# Substitutions in a minibinder against an MIP18 family-like protein

The target is the MIP18 family-like domain-containing protein from Acidobacteriota.

Target sequence: MLTEERVWEALATVMDPEIPFSIVDLGLVYGVWVLPPDAVKVQVTLTVRGCPLIHRITDDIREAVSRHTGAKQVAVEVVWDPPWNPAMASPEVQKRMGWA

Starting binder sequence: SPPPSRAEADELVRQLREFVARYGREVGITEADLEEAVSAIRRGEMSKDRVRAIMRNYRALKAGNPGAIPLIRNQIQSFLENYRAAQ

All structures and outcomes here are computed rather than measured, with each substitution's effect inferred from a predicted complex.

## Mutant 1

Problem: Binder Pro2, in the N-terminal loop, has no steady target contact. Does changing proline 2 to serine cost any predicted binding?

Solution: No, predicted binding holds about level. Ser2 only grazes target Glu5, and binder Ser1 loses its backbone hydrogen bond to that glutamate. These contacts seem to matter little, and the starting design stays.

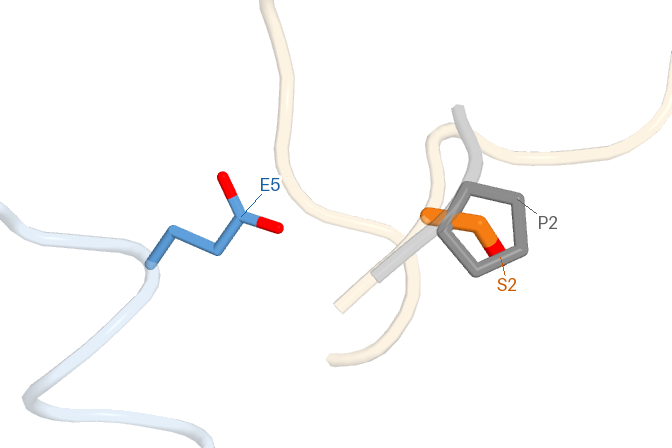
Proline 2 to serine, with the old side chain in gray, the new one in orange and target Glu5 in blue. Throughout, dashed lines are the polar contacts of just the one model drawn; a bond that most other predictions lack is treated as absent in the text.

## Mutant 2

Problem: Binder Arg59, in helix 3, lightly touches target Pro91. Is the target predicted to be held more firmly after changing arginine 59 to tyrosine?

Solution: No, far less firmly. Tyr59 finds no steady partner. Losing so light a contact does not explain so large a drop, though arginine's charge or flexibility may matter. Arg59 stays.

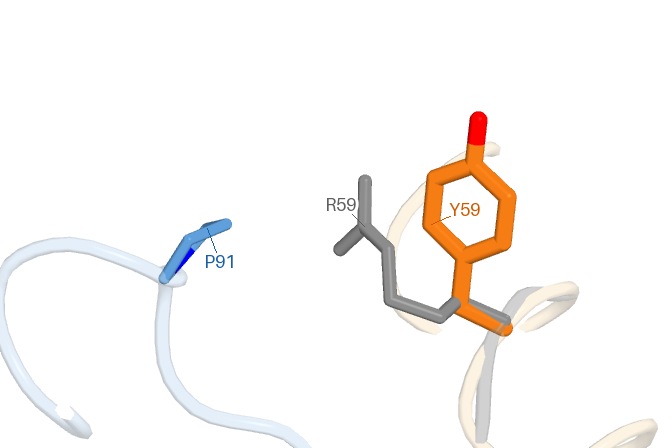
Arginine 59 to tyrosine, shown with target Pro91.

## Mutant 3

Problem: Binder Asp49, in helix 3, rests against target Trp8. After changing aspartate 49 to alanine, how does predicted binding compare with the best design so far?

Solution: It is worse. Ala49 still meets Trp8, but binder Ser1 loses its backbone hydrogen bond to target Glu5. The shorter side chain may cover the ring less well, so Asp49 stays.

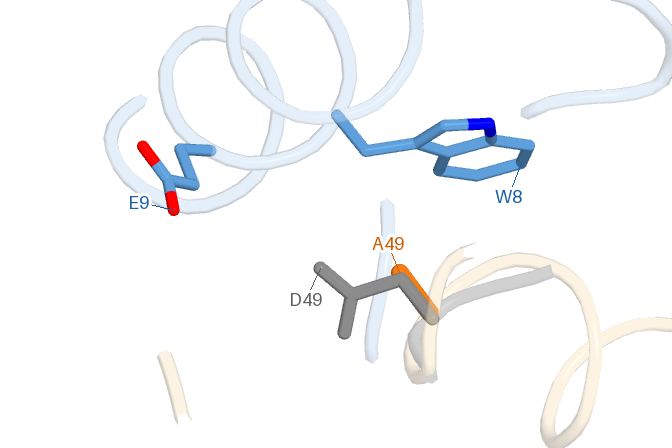
Aspartate 49 to alanine, shown with target Trp8 and Glu9.

## Mutant 4

Problem: Binder Leu71, in helix 4, nestles among target Tyr30, Pro82 and Met88. Does changing leucine 71 to phenylalanine cost any predicted binding?

Solution: Yes, a great deal. The mutant cannot be placed reliably on the target, so its contacts are unknown. A rigid ring may be too bulky for this hydrophobic patch. Leu71 stays.

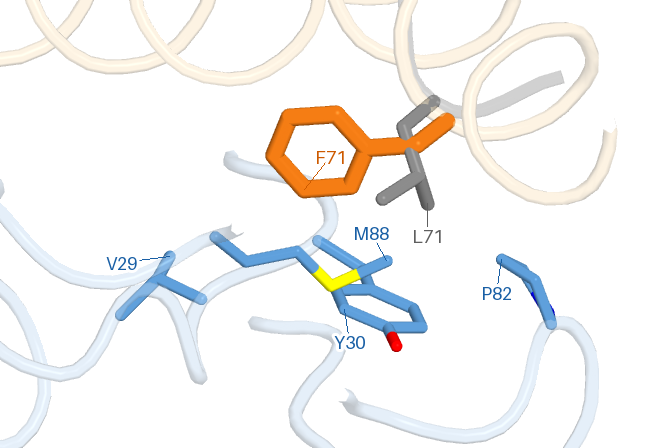
Leucine 71 to phenylalanine, shown with target Tyr30, Pro82 and Met88.

## Mutant 5

Problem: Binder Ala53, in helix 3, just reaches target Trp8. Does changing alanine 53 to valine give a firmer predicted hold than the best design so far?

Solution: Yes, it is firmer. Val53 sits against Trp8, probably because its branched hydrophobic side chain fills space that alanine leaves empty. Binder Arg56 also gains contact with target Pro91, and binder Gln75 gains a hydrogen bond to the backbone of target Tyr30. Val53 is carried forward.

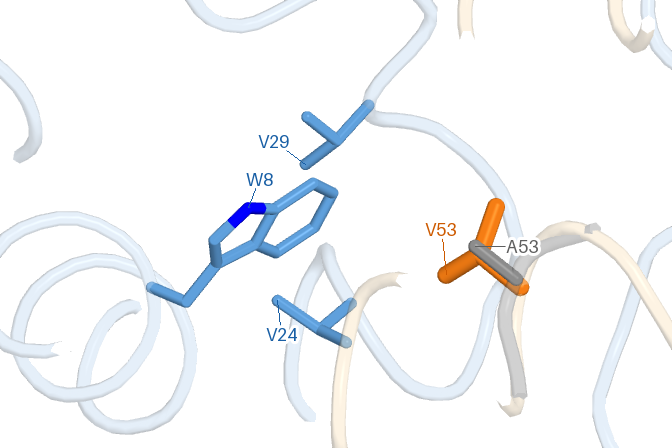
Alanine 53 to valine, shown with target Trp8, Val24 and Val29.

## Mutant 6

Problem: In the Val53 design, binder Leu71 still contacts target Tyr30, Pro82 and Met88. How does predicted binding compare after changing leucine 71 to tyrosine?

Solution: It is far worse. Tyr71 hydrogen-bonds to the backbone of target Gly27 and Val29 and touches Tyr30 and Met88, but leaves Pro82. Binder Val53 loses target Trp8, while binder Asn74 and Gln75 lose hydrogen bonds to target Gln43 and Tyr30, respectively. As with phenylalanine, the ring seems to fit poorly, and Leu71 stays.

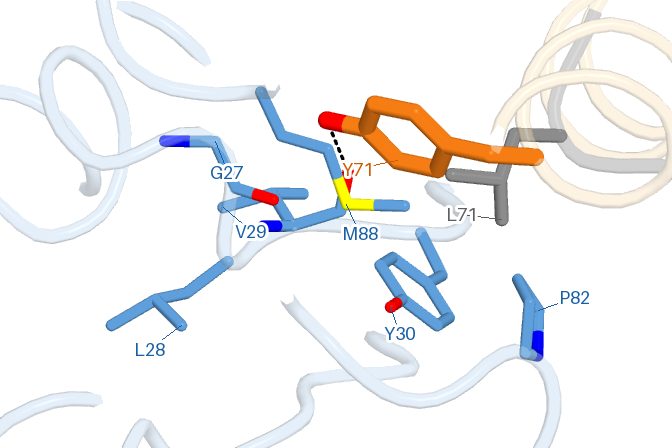
Leucine 71 to tyrosine, shown with target Gly27, Val29, Tyr30, Pro82 and Met88.

## Mutant 7

Problem: Binder Val53 lies against target Trp8. Is any predicted binding lost by changing valine 53 to methionine?

Solution: Yes, predicted binding falls. Met53 reaches target Tyr30 as well as Trp8, but binder Ser1, Arg56 and Asn74 lose contacts with target Glu9, Pro91 and Gln43, respectively. The longer chain may nudge the binder out of position. Val53, intermediate in size between alanine and methionine, stays.

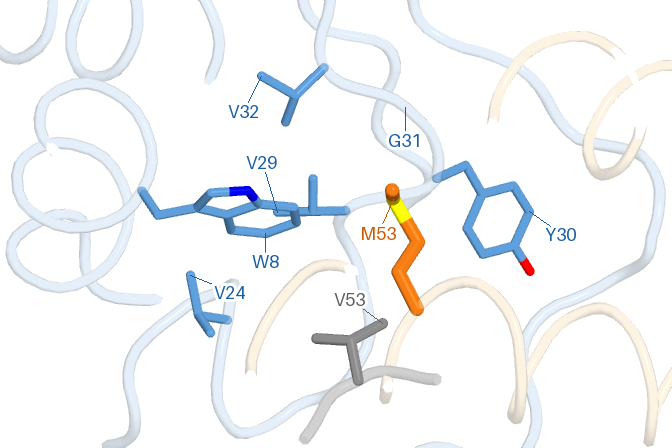
Valine 53 to methionine, shown with target Trp8, Tyr30 and nearby residues.

## Mutant 8

Problem: Binder Arg50, in helix 3, forms a salt bridge with target Glu4, lies against target Trp8 and hydrogen-bonds to the backbone of target Val32. Does changing arginine 50 to methionine tighten the predicted hold?

Solution: No, it loosens. Met50 touches Glu4 and Trp8 but makes neither polar interaction, which probably explains the decline. Binder Arg56, Asn74 and Gln75 also lose contacts with target Pro91, Gln43 and Val29, respectively. Arg50 stays.

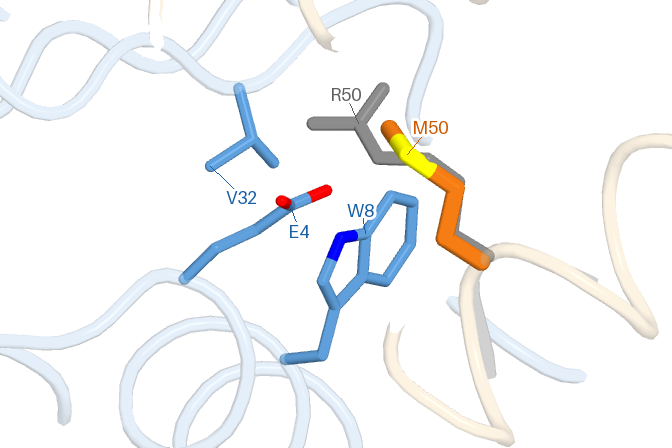
Arginine 50 to methionine, shown with target Glu4, Trp8 and Val32.

## Mutant 9

Problem: Binder Arg50 again engages target Glu4, Trp8 and Val32. After changing arginine 50 to glutamate, how does predicted binding compare with the best design so far?

Solution: It is far worse. Glu50 keeps the Trp8 contact but puts a negative charge beside Glu4, and binder Asn74 and Gln75 lose hydrogen bonds to the target. Repulsion would explain why reversing the charge costs more than removing it. Arg50 stays.

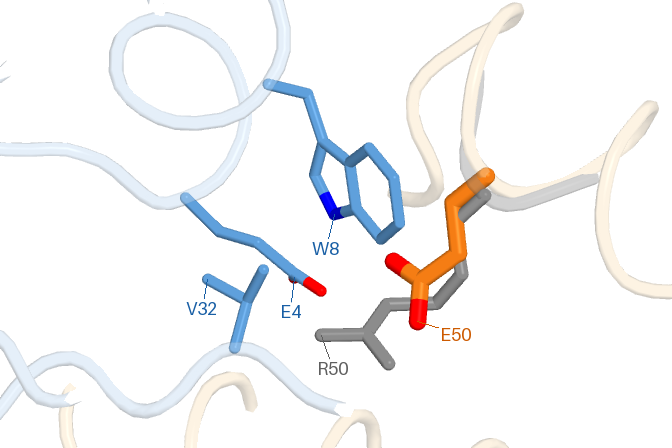
Arginine 50 to glutamate, shown with target Glu4, Trp8 and Val32.

## Mutant 10

Problem: Binder Ala63, in helix 3, has no steady partner on the target. Does changing alanine 63 to glutamine cost any predicted binding?

Solution: No, predicted binding improves. Gln63 brushes target Ala87. A longer polar side chain may suit the edge of the interface, though this faint contact hardly explains the gain. Gln63 is carried forward with Val53.

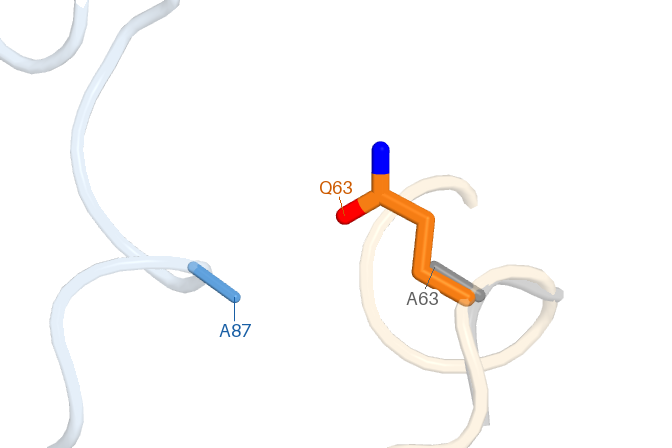
Alanine 63 to glutamine, shown with target Ala87.

## Mutant 11

Problem: Binder Pro2 still lacks a steady target contact. With Val53 and Gln63 in place, does changing proline 2 to serine make the predicted hold firmer?

Solution: No, it is about as firm. Ser2 again skims target Glu5. Similar results in both backgrounds suggest that this loop position contributes little, and Pro2 stays.

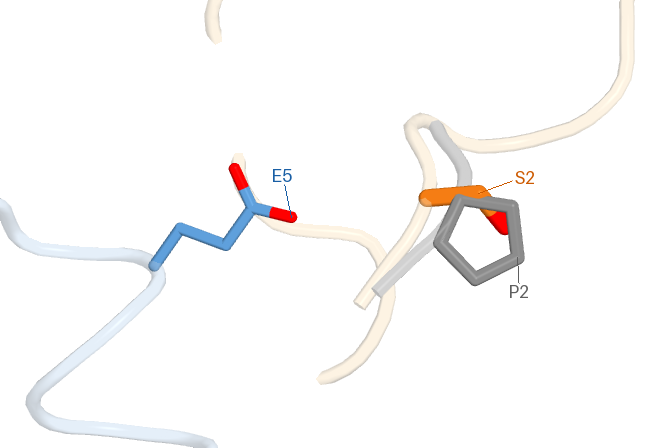
Proline 2 to serine, shown with target Glu5.

## Mutant 12

Problem: Binder Ala7, in helix 1, makes no lasting contact with the target. How does predicted binding compare after changing alanine 7 to glutamate?

Solution: It is comparable. Glu7 makes no lasting contact either, so its charge is probably too far from the target to matter. Ala7 stays.

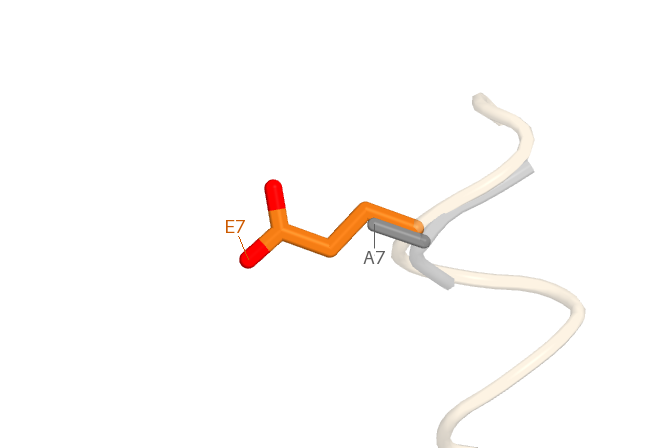
Alanine 7 to glutamate, with no target residue close enough to be drawn.

## Mutant 13

Problem: Binder Ala60, in helix 3, sits against target Ala87. Does changing alanine 60 to valine carry a cost in predicted binding?

Solution: Yes, predicted binding weakens. Val60 touches target Ala87 and Met88, and binder Arg56 and Arg59 gain hydrogen bonds to the target backbone there. However, binder Pro70 loses target Pro82. The added bulk may lever that part of helix 4 away despite the local gains. Ala60 stays.

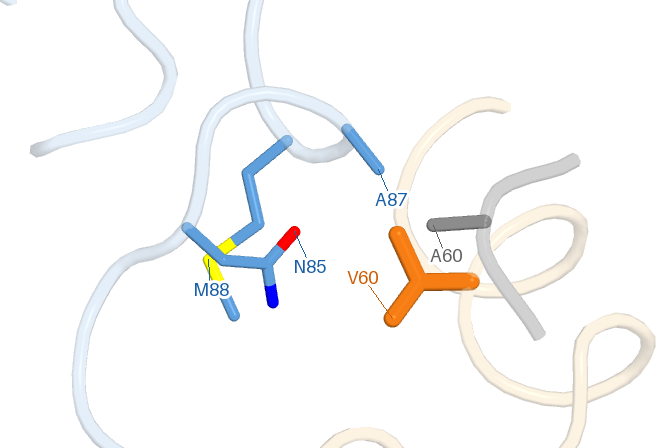
Alanine 60 to valine, shown with target Asn85, Ala87 and Met88.

## Mutant 14

Problem: Binder Ser78, in helix 4, rests on target Trp33. Is the target predicted to be bound more firmly after changing serine 78 to tryptophan?

Solution: No, far less firmly. The prediction gives no trustworthy arrangement of the complex from which to read contacts. There is probably no room for a second large ring beside Trp33. Ser78 stays.

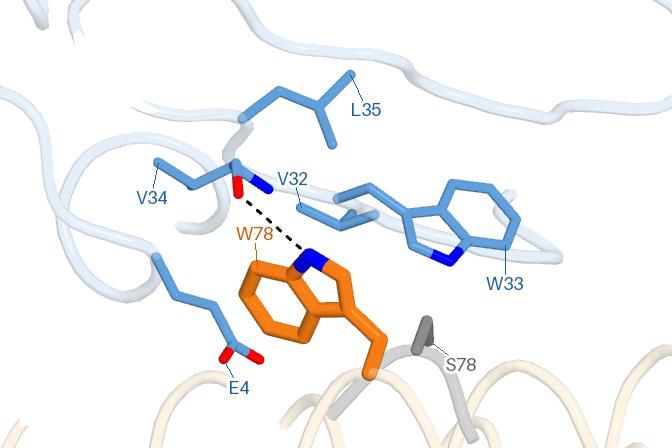
Serine 78 to tryptophan, shown with target Glu4, Val32, Trp33, Val34 and Leu35.

## Mutant 15

Problem: Binder Gly67, in helix 4, grazes target Pro82. After changing glycine 67 to valine, how does predicted binding compare with the best design so far?

Solution: It is about the same. Val67 makes fuller contact with Pro82, which may add little because binder Pro70 and Leu71 already cover that residue. Gly67 stays.

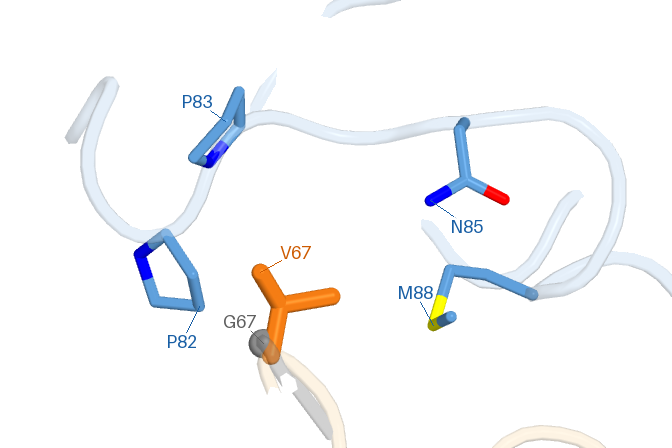
Glycine 67 to valine, shown with target Pro82, Pro83, Asn85 and Met88.

## Mutant 16

Problem: Binder Gln63 lightly touches target Ala87. Does changing glutamine 63 to tryptophan cost any predicted binding?

Solution: Yes, the predicted loss is large. Trp63 finds no steady partner, and binder Asn74 loses both its hydrogen bond to the backbone of target Tyr30 and its contact with target Trp33. The bulky ring may disturb the binder's seating where flexible glutamine does not. Gln63 stays.

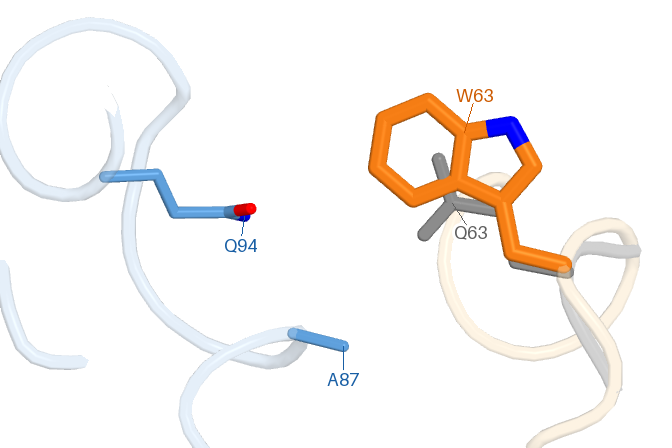
Glutamine 63 to tryptophan, shown with target Ala87 and Gln94.

## Mutant 17

Problem: Binder Arg56, in helix 3, hydrogen-bonds to the backbone of target Val24 and lies against target Ser90 and Pro91. Does changing arginine 56 to asparagine give a firmer predicted hold?

Solution: Yes, it is firmer. Asn56 keeps only the Ser90 contact, so its contacts do not explain the gain. A compact polar side chain may simply be easier to accommodate. Asn56 is kept.

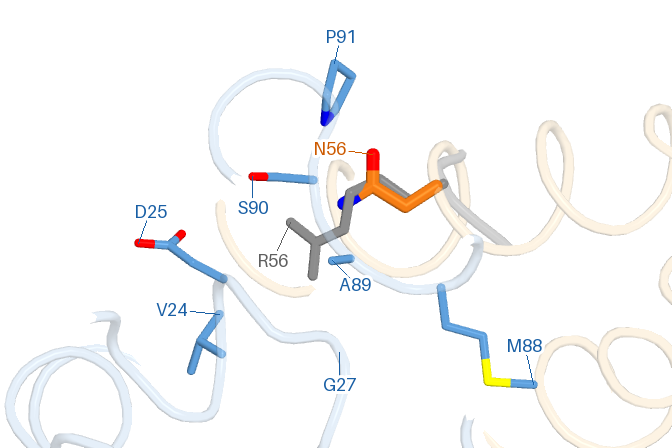
Arginine 56 to asparagine, shown with target Val24, Ser90, Pro91 and nearby residues.

## The best design overall

The best design combines alanine 53 to valine, arginine 56 to asparagine and alanine 63 to glutamine, all in helix 3. It is predicted to bind far better than the starting design, and its interface is modelled with confidence.

Final binder sequence: SPPPSRAEADELVRQLREFVARYGREVGITEADLEEAVSAIRRGEMSKDRVRVIMNNYRALKQGNPGAIPLIRNQIQSFLENYRAAQ

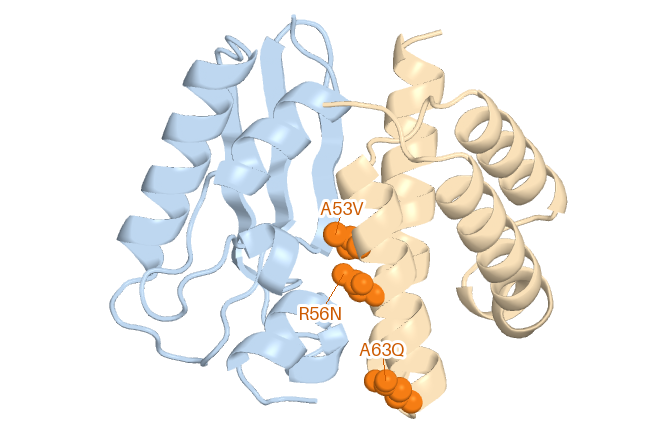
The final complex, with the target in pale blue, the binder in pale orange and the side chains that differ from the start as orange spheres.

## What this target wants from a binder

Binder helices 3 and 4 carry most of the interface. In helix 3, the predictions favor surrounding target Trp8 with Asp49, Arg50 and a medium-sized hydrophobic Val53, with the arginine also pairing with target Glu4. Facing target Ala87 to Pro91, they favor compact polar Asn56, long charged Arg59, small Ala60 and flexible polar Gln63.

In helix 4, the predictions favor aliphatic Leu71 against target Tyr30, Pro82 and Met88, and small Ser78 against target Trp33. Binder Asn74, Gln75 and Asn82 hydrogen-bond to the target backbone between Val29 and Val34, although no mutant tests them directly.

The predictions disfavor the aromatic rings tried at binder positions 59, 63, 71 and 78, methionine at 53, valine at 60 and alanine at 49. They also argue against removing, and especially reversing, the positive charge at 50. Added contacts at one position tend not to pay when contacts elsewhere are lost.